The target is a bacterial DUF1697 domain-containing protein.

Target sequence: MKDIVAILDTLNYENIRTFIQSGNVIFQDKNTVNEKSADEIAKLVLEKNGFEPKVLLLSLEELQDAVANNPFATDKGKALHFFFLESQPQKPNTEQLTSMKAKSEEFLLTNKVFYLYAPEGIGRSKLAAGVEKALDVPITARNWNTVGALVSMAEITQ

Starting nanobody, numbered sequentially along the chain: QVQLQESGGGLVQAGGSLRLSCAASGRTSNIRYMGWYRQAPGKEREFVATINLLGGTLYADSVKGRFTISRDNAKNTVYLQMNSLKPEDTAVYYCAARSGSLNLGDARSASFYDYWGQGTQVTVSS

Predicted structure:
Amino acid sequence: MKDIVAILDTLNYENIRTFIQSGNVIFQDKNTVNEKSADEIAKLVLEKNGFEPKVLLLSLEELQDAVANNPFATDKGKALHFFFLESQPQKPNTEQLTSMKAKSEEFLLTNKVFYLYAPEGIGRSKLAAGVEKALDVPITARNWNTVGALVSMAEITQ
Amino acid sequence: QVQLQESGGGLVQAGGSLRLSCAASGRTSNIRYMGWYRQAPGKEREFVATINLLGGTLYADSVKGRFTISRDNAKNTVYLQMNSLKPEDTAVYYCAARSGSLNLGDARSASFYDYWGQGTQVTVSS
């Protein structure tokens, strides 16, 4: 993702590192990162690539908190998914979540992350497909292999 | 060094209610999970309920709908509201806590927890 590195460099972010082709980027900022920073990145990507992406910014502490509060086993990294919530759900439809859950699946809803353990994968998961509507907030989902690698990389970059 | 102190146990008739409390003291700044386990005579300790710092809760199937776990983060105290109690709920109830920055285990497993209280007896009579 050379284009995103160039964009972040023009915004004076430092120590920019990319992780895989999935659009995950780790960087350092001497200034406070905020919602305007995500908007700036999204608009510059739109200007350069013609497409405005959804940008989720997490601090290392926020990412570490998400991992520390995970209730499920990590032995099958593709079975465990972190659905990062852009905001706290106001009226989460927990009955709908339970009704969409397959027998083999387990989940935990928190204020910041919806954790889903789906040992049969999420490709045919009604729950995975319906989480965003049931919570009525935008989400960004990553499996444990990605989350674990991002934490490790971000801790080294400190 | 975290110390956990349970309270609120006692004798109650079937169908009744009890509220357990567990206060954490010592170096409590990084406690991520607090939960309740129970052990009946001659049985292994079993998971009851747990709550994390982000407000997520998990319950054993045997108590779901009857028990409610809650947490006061400012006081580092967890509560277990037990309604519709049954003789099968008779056990010593233990408070448990986990601290640390990374979590790679299952929060329903007893080995997940670093600190344990002394336990409080709950007895439900017919």
């Amino acid at each position: 993702m050379k284009d995103i590195v160039a964009i972040l460099d023009t915004l004076n972010y430092e120590n920019i590192r990319t992780f895989i082709q999935s659009g995950n980027v780790i960087f350092q900022d001497k200034n406070t990162v905020n919602e305007k920073s995500a908007d700036e990145i999204a608009k510059l990507v739109l200007e350069k690539n013609g497409f405005e992406p959804k940008v989720l910014l997490l601090s290392l502490e926020e990412l570490q908190d998400a991992v520390a509060n995970n209730p499920f086993a990590t032995d099958k990294g593709k079975a465990l998914h972190f659905f990062f919530l852009e905001s706290q759900p106001q009226k989460p439809n927990t009955e709908q979540l339970t009704s969409m859950k397959a027998k083999s699946e387990e989940f935990l809803l928190t204020n910041k992350v919806f954790y889903l353990y789906a040992p049969e994968g999420i490709g045919r998961s009604k729950l995975a497909a319906g989480v965003e509507k049931a919570l009525d907030v935008p989400i960004t989902a990553r499996n444990w292999n990605t989350v674990g690698a991002l934490v490790s990389m971000a801790e080294i970059t400190q | 060094q975290v110390q956990l102190q349970e309270s609120g146990g006692g004798l109650v008739q079937a169908g009744g209610s009890l509220r357990l409390s567990c206060a954490a003291s010592g170096r409590t700044s990084n406690i991520r999970y607090m939960g309740w386990y129970r052990q009946a005579p001659g049985k292994e300790r079993e998971f009851v309920a747990t709550i994390n710092l982000l407000g997520g809760t998990l319950y054993a199937d045997s108590v779901k709908g009857r028990f409610t776990i809650s947490r006061d983060n400012a006081k580092n105290t967890v509560y277990l509201q037990m309604n519709s109690l049954k003789p099968e709920d008779t056990a010593v109830y233990y408070c448990a806590a986990r601290s640390g920055s990374l979590n790679l285990g299952d929060a329903r497993s007893a080995s997940f927890y670093d600190y344990w209280g002394q336990g409080t007896q709950v007895t439900v009579s017919s």

All structures and effects here were computed rather than measured, with each outcome reflecting how a predicted interface was rated.

Trial 1 combined Asn52Thr, Leu58Ile and Arg108Gly. In the binder's CDR2, Asn52 lay against target Asn69 and hydrogen-bonded to its backbone, while Leu58 rested on target Pro71 and Leu108. In CDR3, Arg108 formed a salt bridge with target Glu106. Predicted affinity decreased, and the variant could not be placed reliably. Glycine cannot form the salt bridge, and the two beta-branched replacements may have fitted poorly, but their effects could not be separated. The starting design remained the running best.

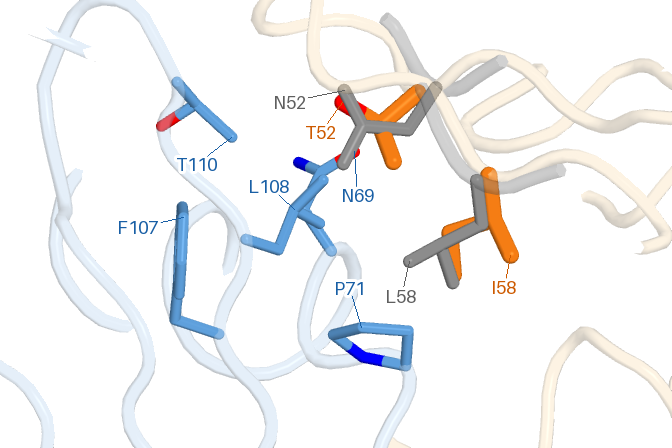
Asn52Thr and Leu58Ile near target Asn69, Pro71 and Leu108, with old side chains in gray, new ones in orange and target residues in blue. Throughout, dashed lines are the polar contacts of just the one model drawn; the discussion ignores those that don't recur across predictions.

Trial 2 made the single substitution Thr57Phe in CDR2, where threonine only grazed target Leu108. Predicted affinity increased greatly, and this became the running best. Phenylalanine also only grazed Leu108, so its own contacts did not explain the gain. Nearby, binder Leu58 picked up target Phe72, binder Asn52 traded its packing and backbone bond at target Asn69 for a bond to that side chain, and binder Leu54 lost its packing there. The ring may have acted indirectly, by changing how CDR2 sat.

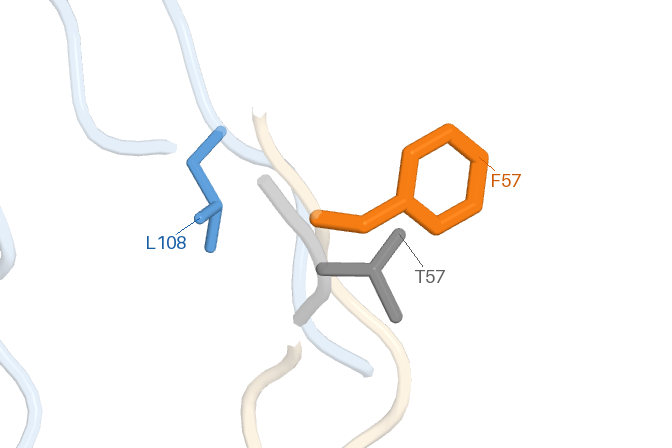
Thr57Phe beside target Leu108.

Trial 3 added Arg32Lys and Phe112Leu to the Phe57 design. Arg32 in CDR1 had a salt bridge to target Asp65 and leaned on target Ala68, while Phe112 in CDR3 brushed target Asn70. The pair was computed to be highly unfavorable, and no dependable complex emerged. Lysine keeps the charge, so its shorter reach, the loss of the ring at 112, or both may have mattered.

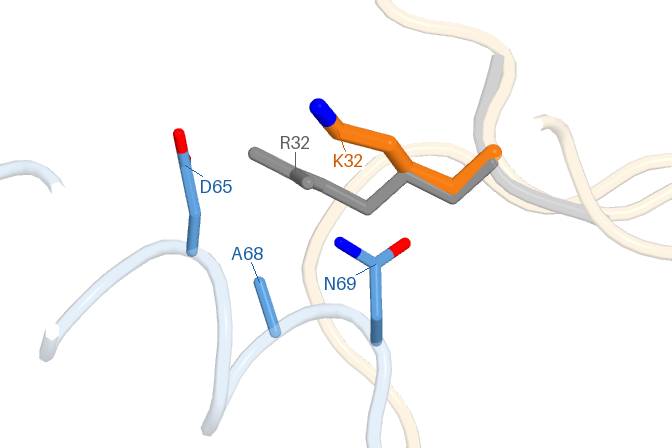
Arg32Lys laid onto the earlier design's pose, near target Asp65, Ala68 and Asn69.

Trial 4 introduced Asn52Gly and Gly56Lys in CDR2 and Gly105Ser in CDR3. Asn52 hydrogen-bonded to target Asn69 and touched target Thr110. Gly56 skimmed target Leu108 and Leu109, as Gly105 did target Pro71, Phe72 and Ala73. The variant was expected to be a much weaker binder, and its position on the target was uncertain. Removing the amide at 52 eliminates a hydrogen-bonding group, and adding or removing glycines could also have reshaped the loops.

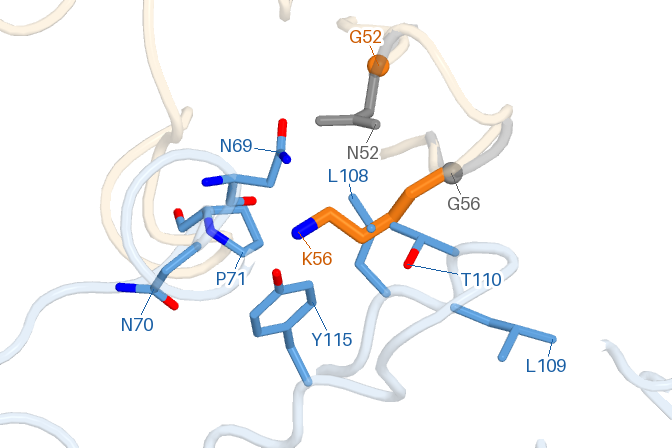
Gly56Lys and Asn52Gly overlaid on the earlier pose, with target Asn69, Leu108, Leu109 and Thr110.

Trial 5 tested Tyr33Ile alone. This CDR1 tyrosine lay across target Asn69 and Pro71 and hydrogen-bonded to the Asn69 backbone. Predicted affinity decreased sharply. There was no trustworthy pose to inspect, but a short, branched side chain probably could not cover the surface that the flat ring had.

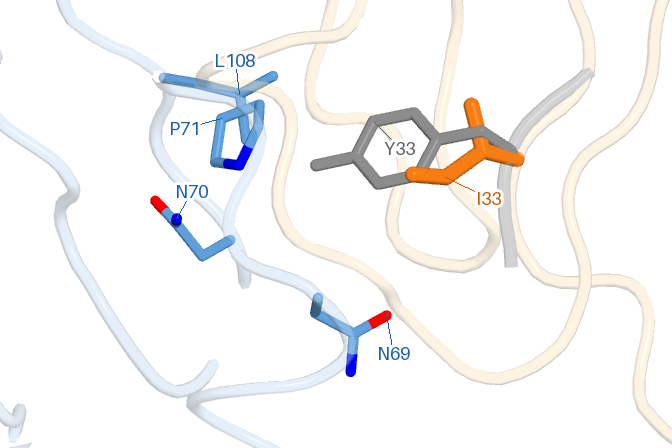
Tyr33Ile placed on the earlier pose, beside target Asn69, Asn70 and Pro71.

Trial 6 paired Arg32Tyr with Asp106Tyr. Arg32 had its salt bridge to target Asp65 and its contact with target Ala68, whereas Asp106 in CDR3 hardly reached target Pro71, Phe72 and Ala73. The pair was computed to be favorable and joined Phe57 in the running best. Tyr32 kept the Ala68 contact without the salt bridge. Binder Tyr106 packed against target Phe72 and Glu106 and hydrogen-bonded to the glutamate. Binder Asn52 returned to packing on target Asn69 and bonding to its backbone, the backbone of binder Leu53 also bonded to Asn69, and binder Leu58 left Phe72. Replacing an acid near Glu106 with an aromatic hydrogen-bond donor plausibly helped, although this trial could not divide the credit.

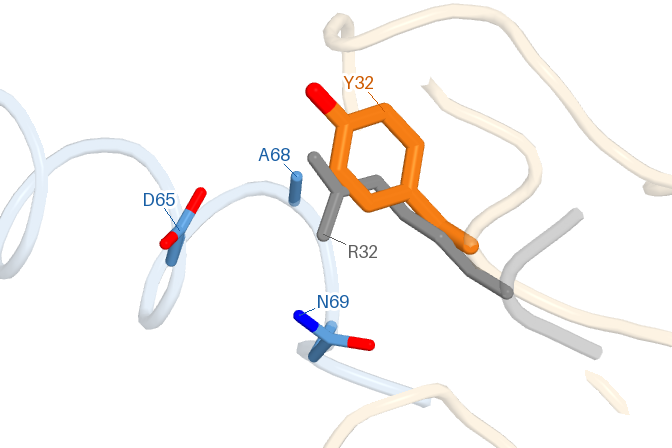
Arg32Tyr next to target Asp65, Ala68 and Asn69.

Trial 7 made Tyr32Leu, Leu54Ser and Tyr106His. Tyr32 touched target Ala68, and Tyr106 engaged target Phe72 and Glu106. Leu54 in CDR2 sat among target Asn69, Thr110 and Lys112, with its backbone hydrogen-bonded to target Asn111. A large decrease in predicted affinity followed. Leu32 still reached Ala68, but Ser54 retained only Thr110 and His106 only Phe72. Binder Asn52 and Leu53 also lost their hold on Asn69. Small, polar serine may have loosened CDR2, while the shorter histidine may have fallen short of the glutamate.

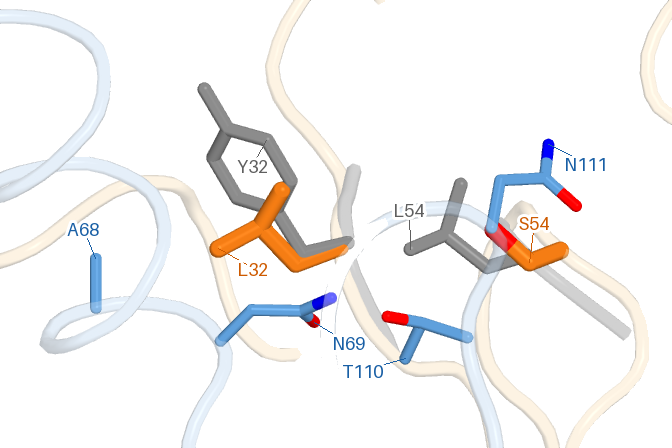
Leu54Ser and Tyr32Leu near target Ala68, Asn69, Thr110 and Asn111, with the old binder laid onto the new pose.

Trial 8 put two serines into CDR3 through Arg108Ser and Phe112Ser. The arginine formed the salt bridge to target Glu106, and the phenylalanine made marginal contact with target Asn70. The result was expected to be a far weaker binder, with no reliable binding geometry. Losing the charge pair is one plausible cause, and losing a ring that may support the loop is another.

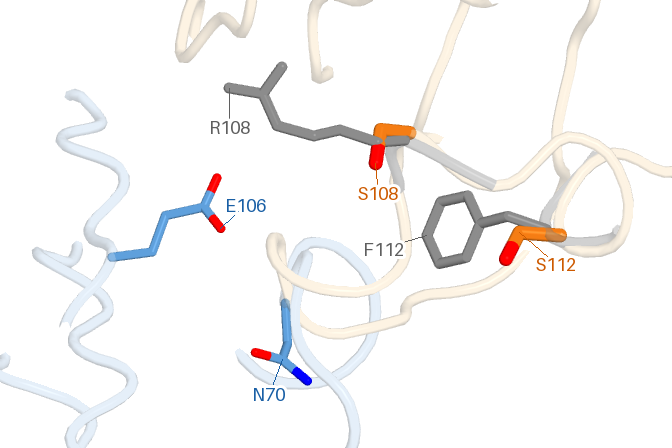
Arg108Ser and Phe112Ser superposed on the earlier pose, with target Asn70 and Glu106.

Trial 9 combined Tyr33Phe, Leu54Pro and Phe57Thr. Tyr33 covered target Asn69 and Pro71 and bonded to the Asn69 backbone, Leu54 held target Asn69 and the Thr110 to Lys112 loop, and Phe57 lightly touched target Leu108. The set was computed to be strongly unfavorable, and its contacts could not be assigned. Proline has no backbone NH and restricts the chain, which could have disrupted bonding to target Asn111. The set also undid the substitution favored in trial 2.

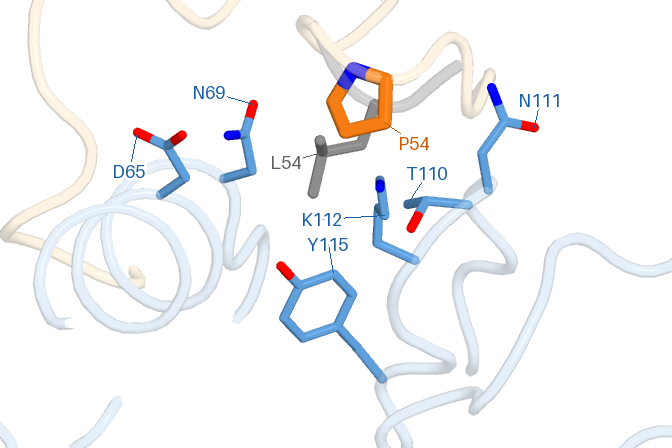
Leu54Pro laid onto the earlier pose, among target Asn69, Thr110, Asn111 and Lys112.

Trial 10 exchanged two CDR2 side chains with Leu54Phe and Phe57Leu. Leu54 was nestled against target Asn69, Thr110 and Lys112, and Phe57 sat at the edge of target Leu108. Predicted affinity decreased steeply, and no convincing pose was found. A ring may have been too bulky at 54, though removing the one at 57 could also have contributed.

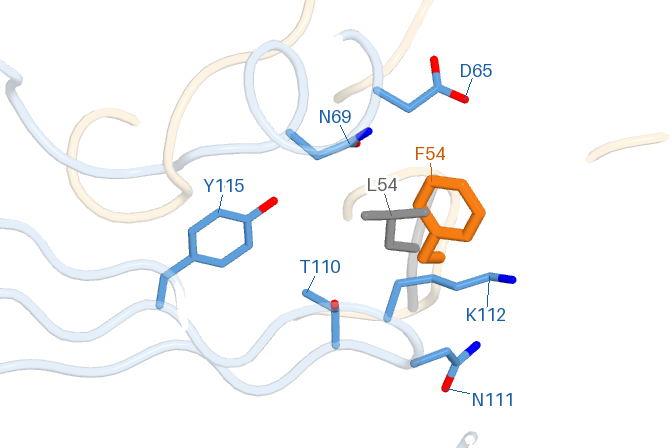
Leu54Phe overlaid on the earlier pose, near target Asn69, Thr110, Lys112 and Tyr115.

Trial 11 made the reversion Tyr32Arg, replacing the ring that rested on target Ala68 while keeping binder Tyr106. This variant was expected to be a weaker binder than the running best. Arginine restored the salt bridge to target Asp65 and still touched Ala68, but binder Asn52 and Leu53 lost their hydrogen bonds with target Asn69. Tyr32 therefore had value of its own in this background, perhaps because it let CDR2 settle against Asn69.

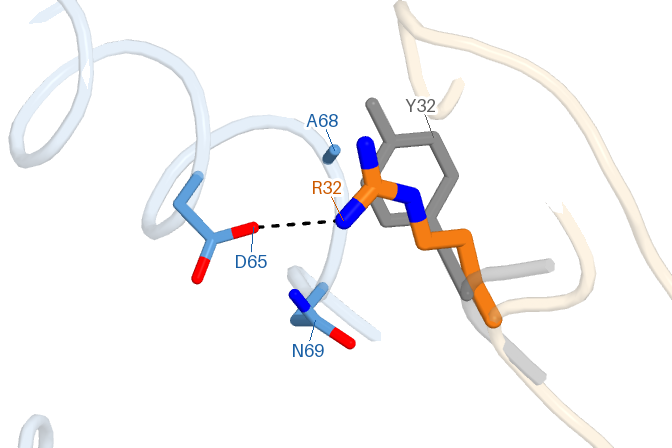
Tyr32Arg alongside target Asp65, Ala68 and Asn69.

Trial 12 joined Leu54Phe with Ala107Leu. Leu54 contacted target Asn69 and the loop around target Asn111. Ala107 in CDR3 lay against target Pro71, and their backbones shared a hydrogen bond. The pair was computed to be very unfavorable, leaving the binding mode unresolved. Both substitutions added bulk where the two backbones came close, so crowding at either site was a reasonable explanation.

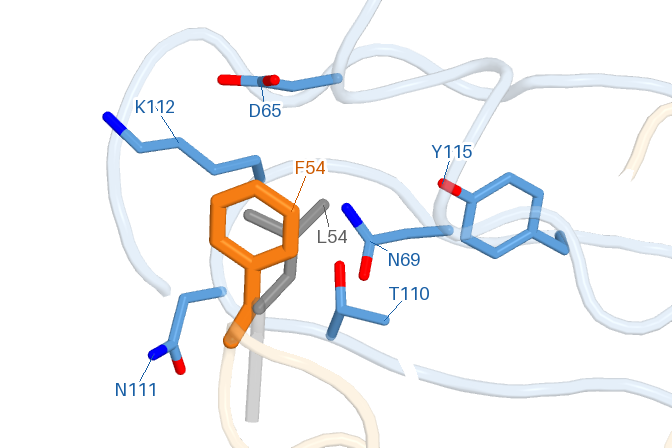
Leu54Phe set on the earlier pose, with target Asn69, Thr110, Asn111 and Lys112.

Trial 13 comprised Tyr33Phe, Gly105Tyr and Tyr106Ile. Tyr33 bonded to target Asn69 and covered target Pro71, Gly105 lay just within reach of target Pro71 to Ala73, and Tyr106 engaged target Phe72 and Glu106. Predicted affinity decreased by a wide margin, with no credible placement. Isoleucine cannot replace the side-chain hydrogen bond to Glu106, and a ring in place of glycine might have distorted CDR3, but no single substitution could be blamed.

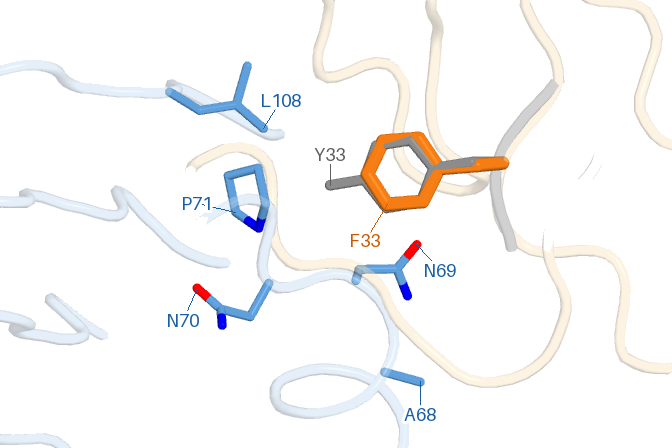
Tyr33Phe superposed on the earlier pose, near target Asn69, Asn70 and Pro71.

Trial 14 repeated Tyr33Ile, now with binder Tyr32 and Tyr106 present. Tyr33 still lay on target Asn69 and Pro71 and bonded to the Asn69 backbone. Again the variant was expected to be a much weaker binder, and again its pose was uncertain. The same result in two backgrounds suggested that isoleucine was the wrong shape for this surface.

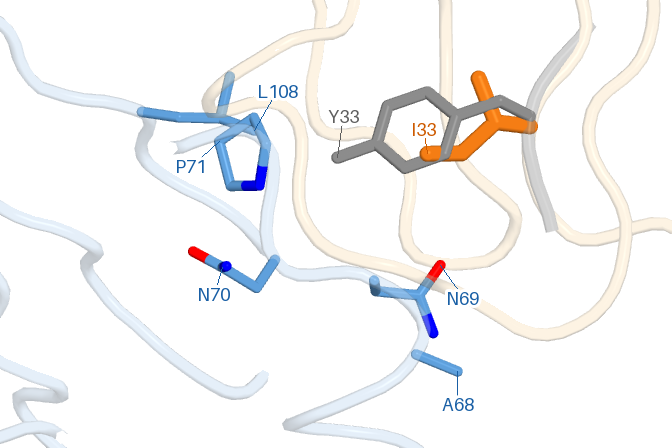
Tyr33Ile laid onto the earlier pose, with target Ala68, Asn69, Asn70 and Pro71.

Trial 15 brought together Tyr33Phe, Leu53Lys and Leu54Ile. Tyr33 covered target Asn69 and Pro71, and both it and the Leu53 backbone hydrogen-bonded with Asn69. Leu54 sat between target Asn69 and the Thr110 to Lys112 loop. Predicted affinity increased, and all three substitutions entered the running best. Phe33 gave up the hydrogen bond but packed along target Asn69, Asn70 and Pro71. Lys53 and Ile54 preserved their predecessors' contacts, including the backbone bonding from 54 to target Asn111. Binder Tyr32 gained a hydrogen bond to target Asp65, and the backbone of binder Gly105 bonded to that of target Ala73.

The gain could not be assigned to one substitution. It did suggest that the ring at 33 mattered more than the hydroxyl, and that the losses in trials 9 and 13 probably owed more to the substitutions accompanying Tyr33Phe.

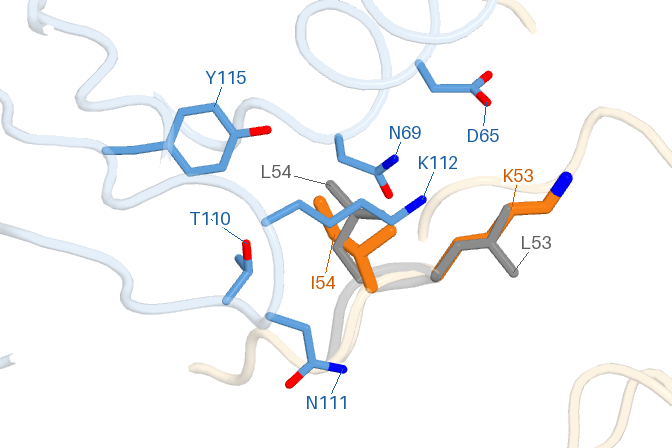
Leu54Ile and Leu53Lys near target Asp65, Asn69, Thr110, Asn111 and Lys112.

Trial 16 tested Asn52Ile alone, where the asparagine touched target Asn69 and hydrogen-bonded to its backbone. The substitution was computed to be highly unfavorable. Isoleucine packed against target Asn69 and Leu108 but could not make that bond. Binder Lys53 and Gly105 lost their backbone bonds to target Asn69 and Ala73, respectively, and binder Phe33 lost touch with target Asn70. The amide apparently helped align the wider interface in a way that extra hydrophobic contact could not.

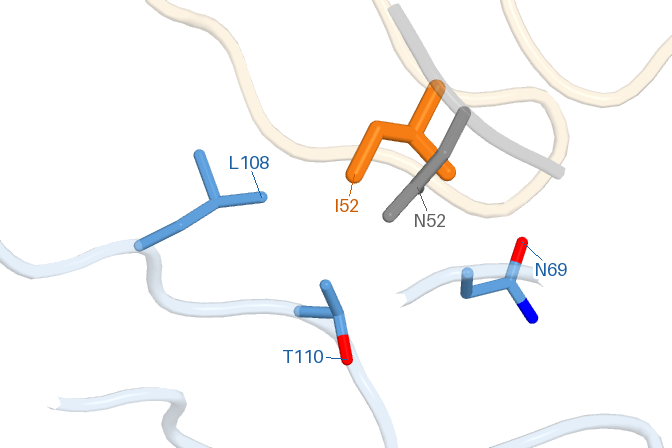
Asn52Ile beside target Asn69, Leu108 and Thr110.

Trial 17 paired Asn103Thr with Ala107Leu in CDR3. Asn103 lay against target Asn70 and bonded to its backbone, while Ala107 had its close packing and backbone bond with target Pro71. Predicted affinity decreased greatly, and the complex could not be modelled with confidence. Threonine may have been too short to keep the bond, or leucine too large to sit against the proline.

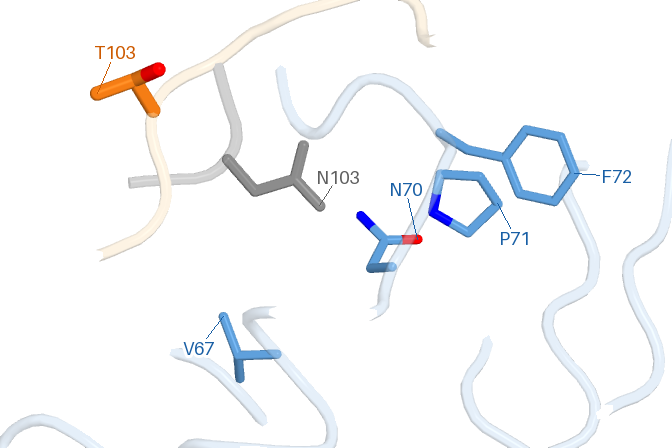
Asn103Thr overlaid on the earlier pose, near target Val67, Asn70, Pro71 and Phe72.

The best design overall was the one from trial 15, which was expected to be a much stronger binder than the start and had a confidently predicted interface. It carried Arg32Tyr, Tyr33Phe, Leu53Lys, Leu54Ile, Thr57Phe and Asp106Tyr.

Final sequence: QVQLQESGGGLVQAGGSLRLSCAASGRTSNIYFMGWYRQAPGKEREFVATINKIGGFLYADSVKGRFTISRDNAKNTVYLQMNSLKPEDTAVYYCAARSGSLNLGYARSASFYDYWGQGTQVTVSS

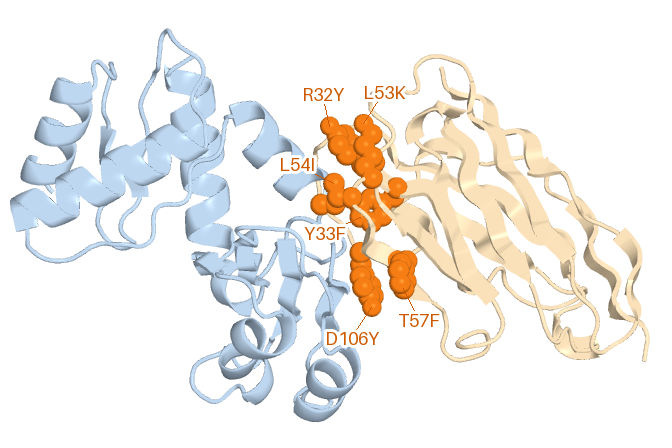
The whole final complex, with the target in pale blue, the binder in pale orange and the side chains that differ from the start as orange spheres.

Taken together, the predictions favored a binder that follows the target from Asn69 to Ala73 with aromatic packing and hydrogen bonds to the exposed backbone, while CDR2 also holds the target's Thr110 to Lys112 loop. The firmest preferences came from single substitutions in the binder: asparagine over isoleucine at 52, an aromatic ring over isoleucine at 33, tyrosine over arginine at 32, and phenylalanine over threonine at 57, despite its scant direct contact.

Combined substitutions pointed more tentatively to leucine or isoleucine at binder position 54, to Tyr106 and Arg108 facing target Glu106, and to keeping Asn103, Gly105 and Ala107 where CDR3 meets the target backbone. Position 53 bonded through its backbone and accepted leucine or lysine. The predictions argued against serine, proline or phenylalanine at 54, added bulk at 105 or 107, and trading the hydrogen bonds between CDR2 and target Asn69 for a salt bridge or extra hydrophobic packing.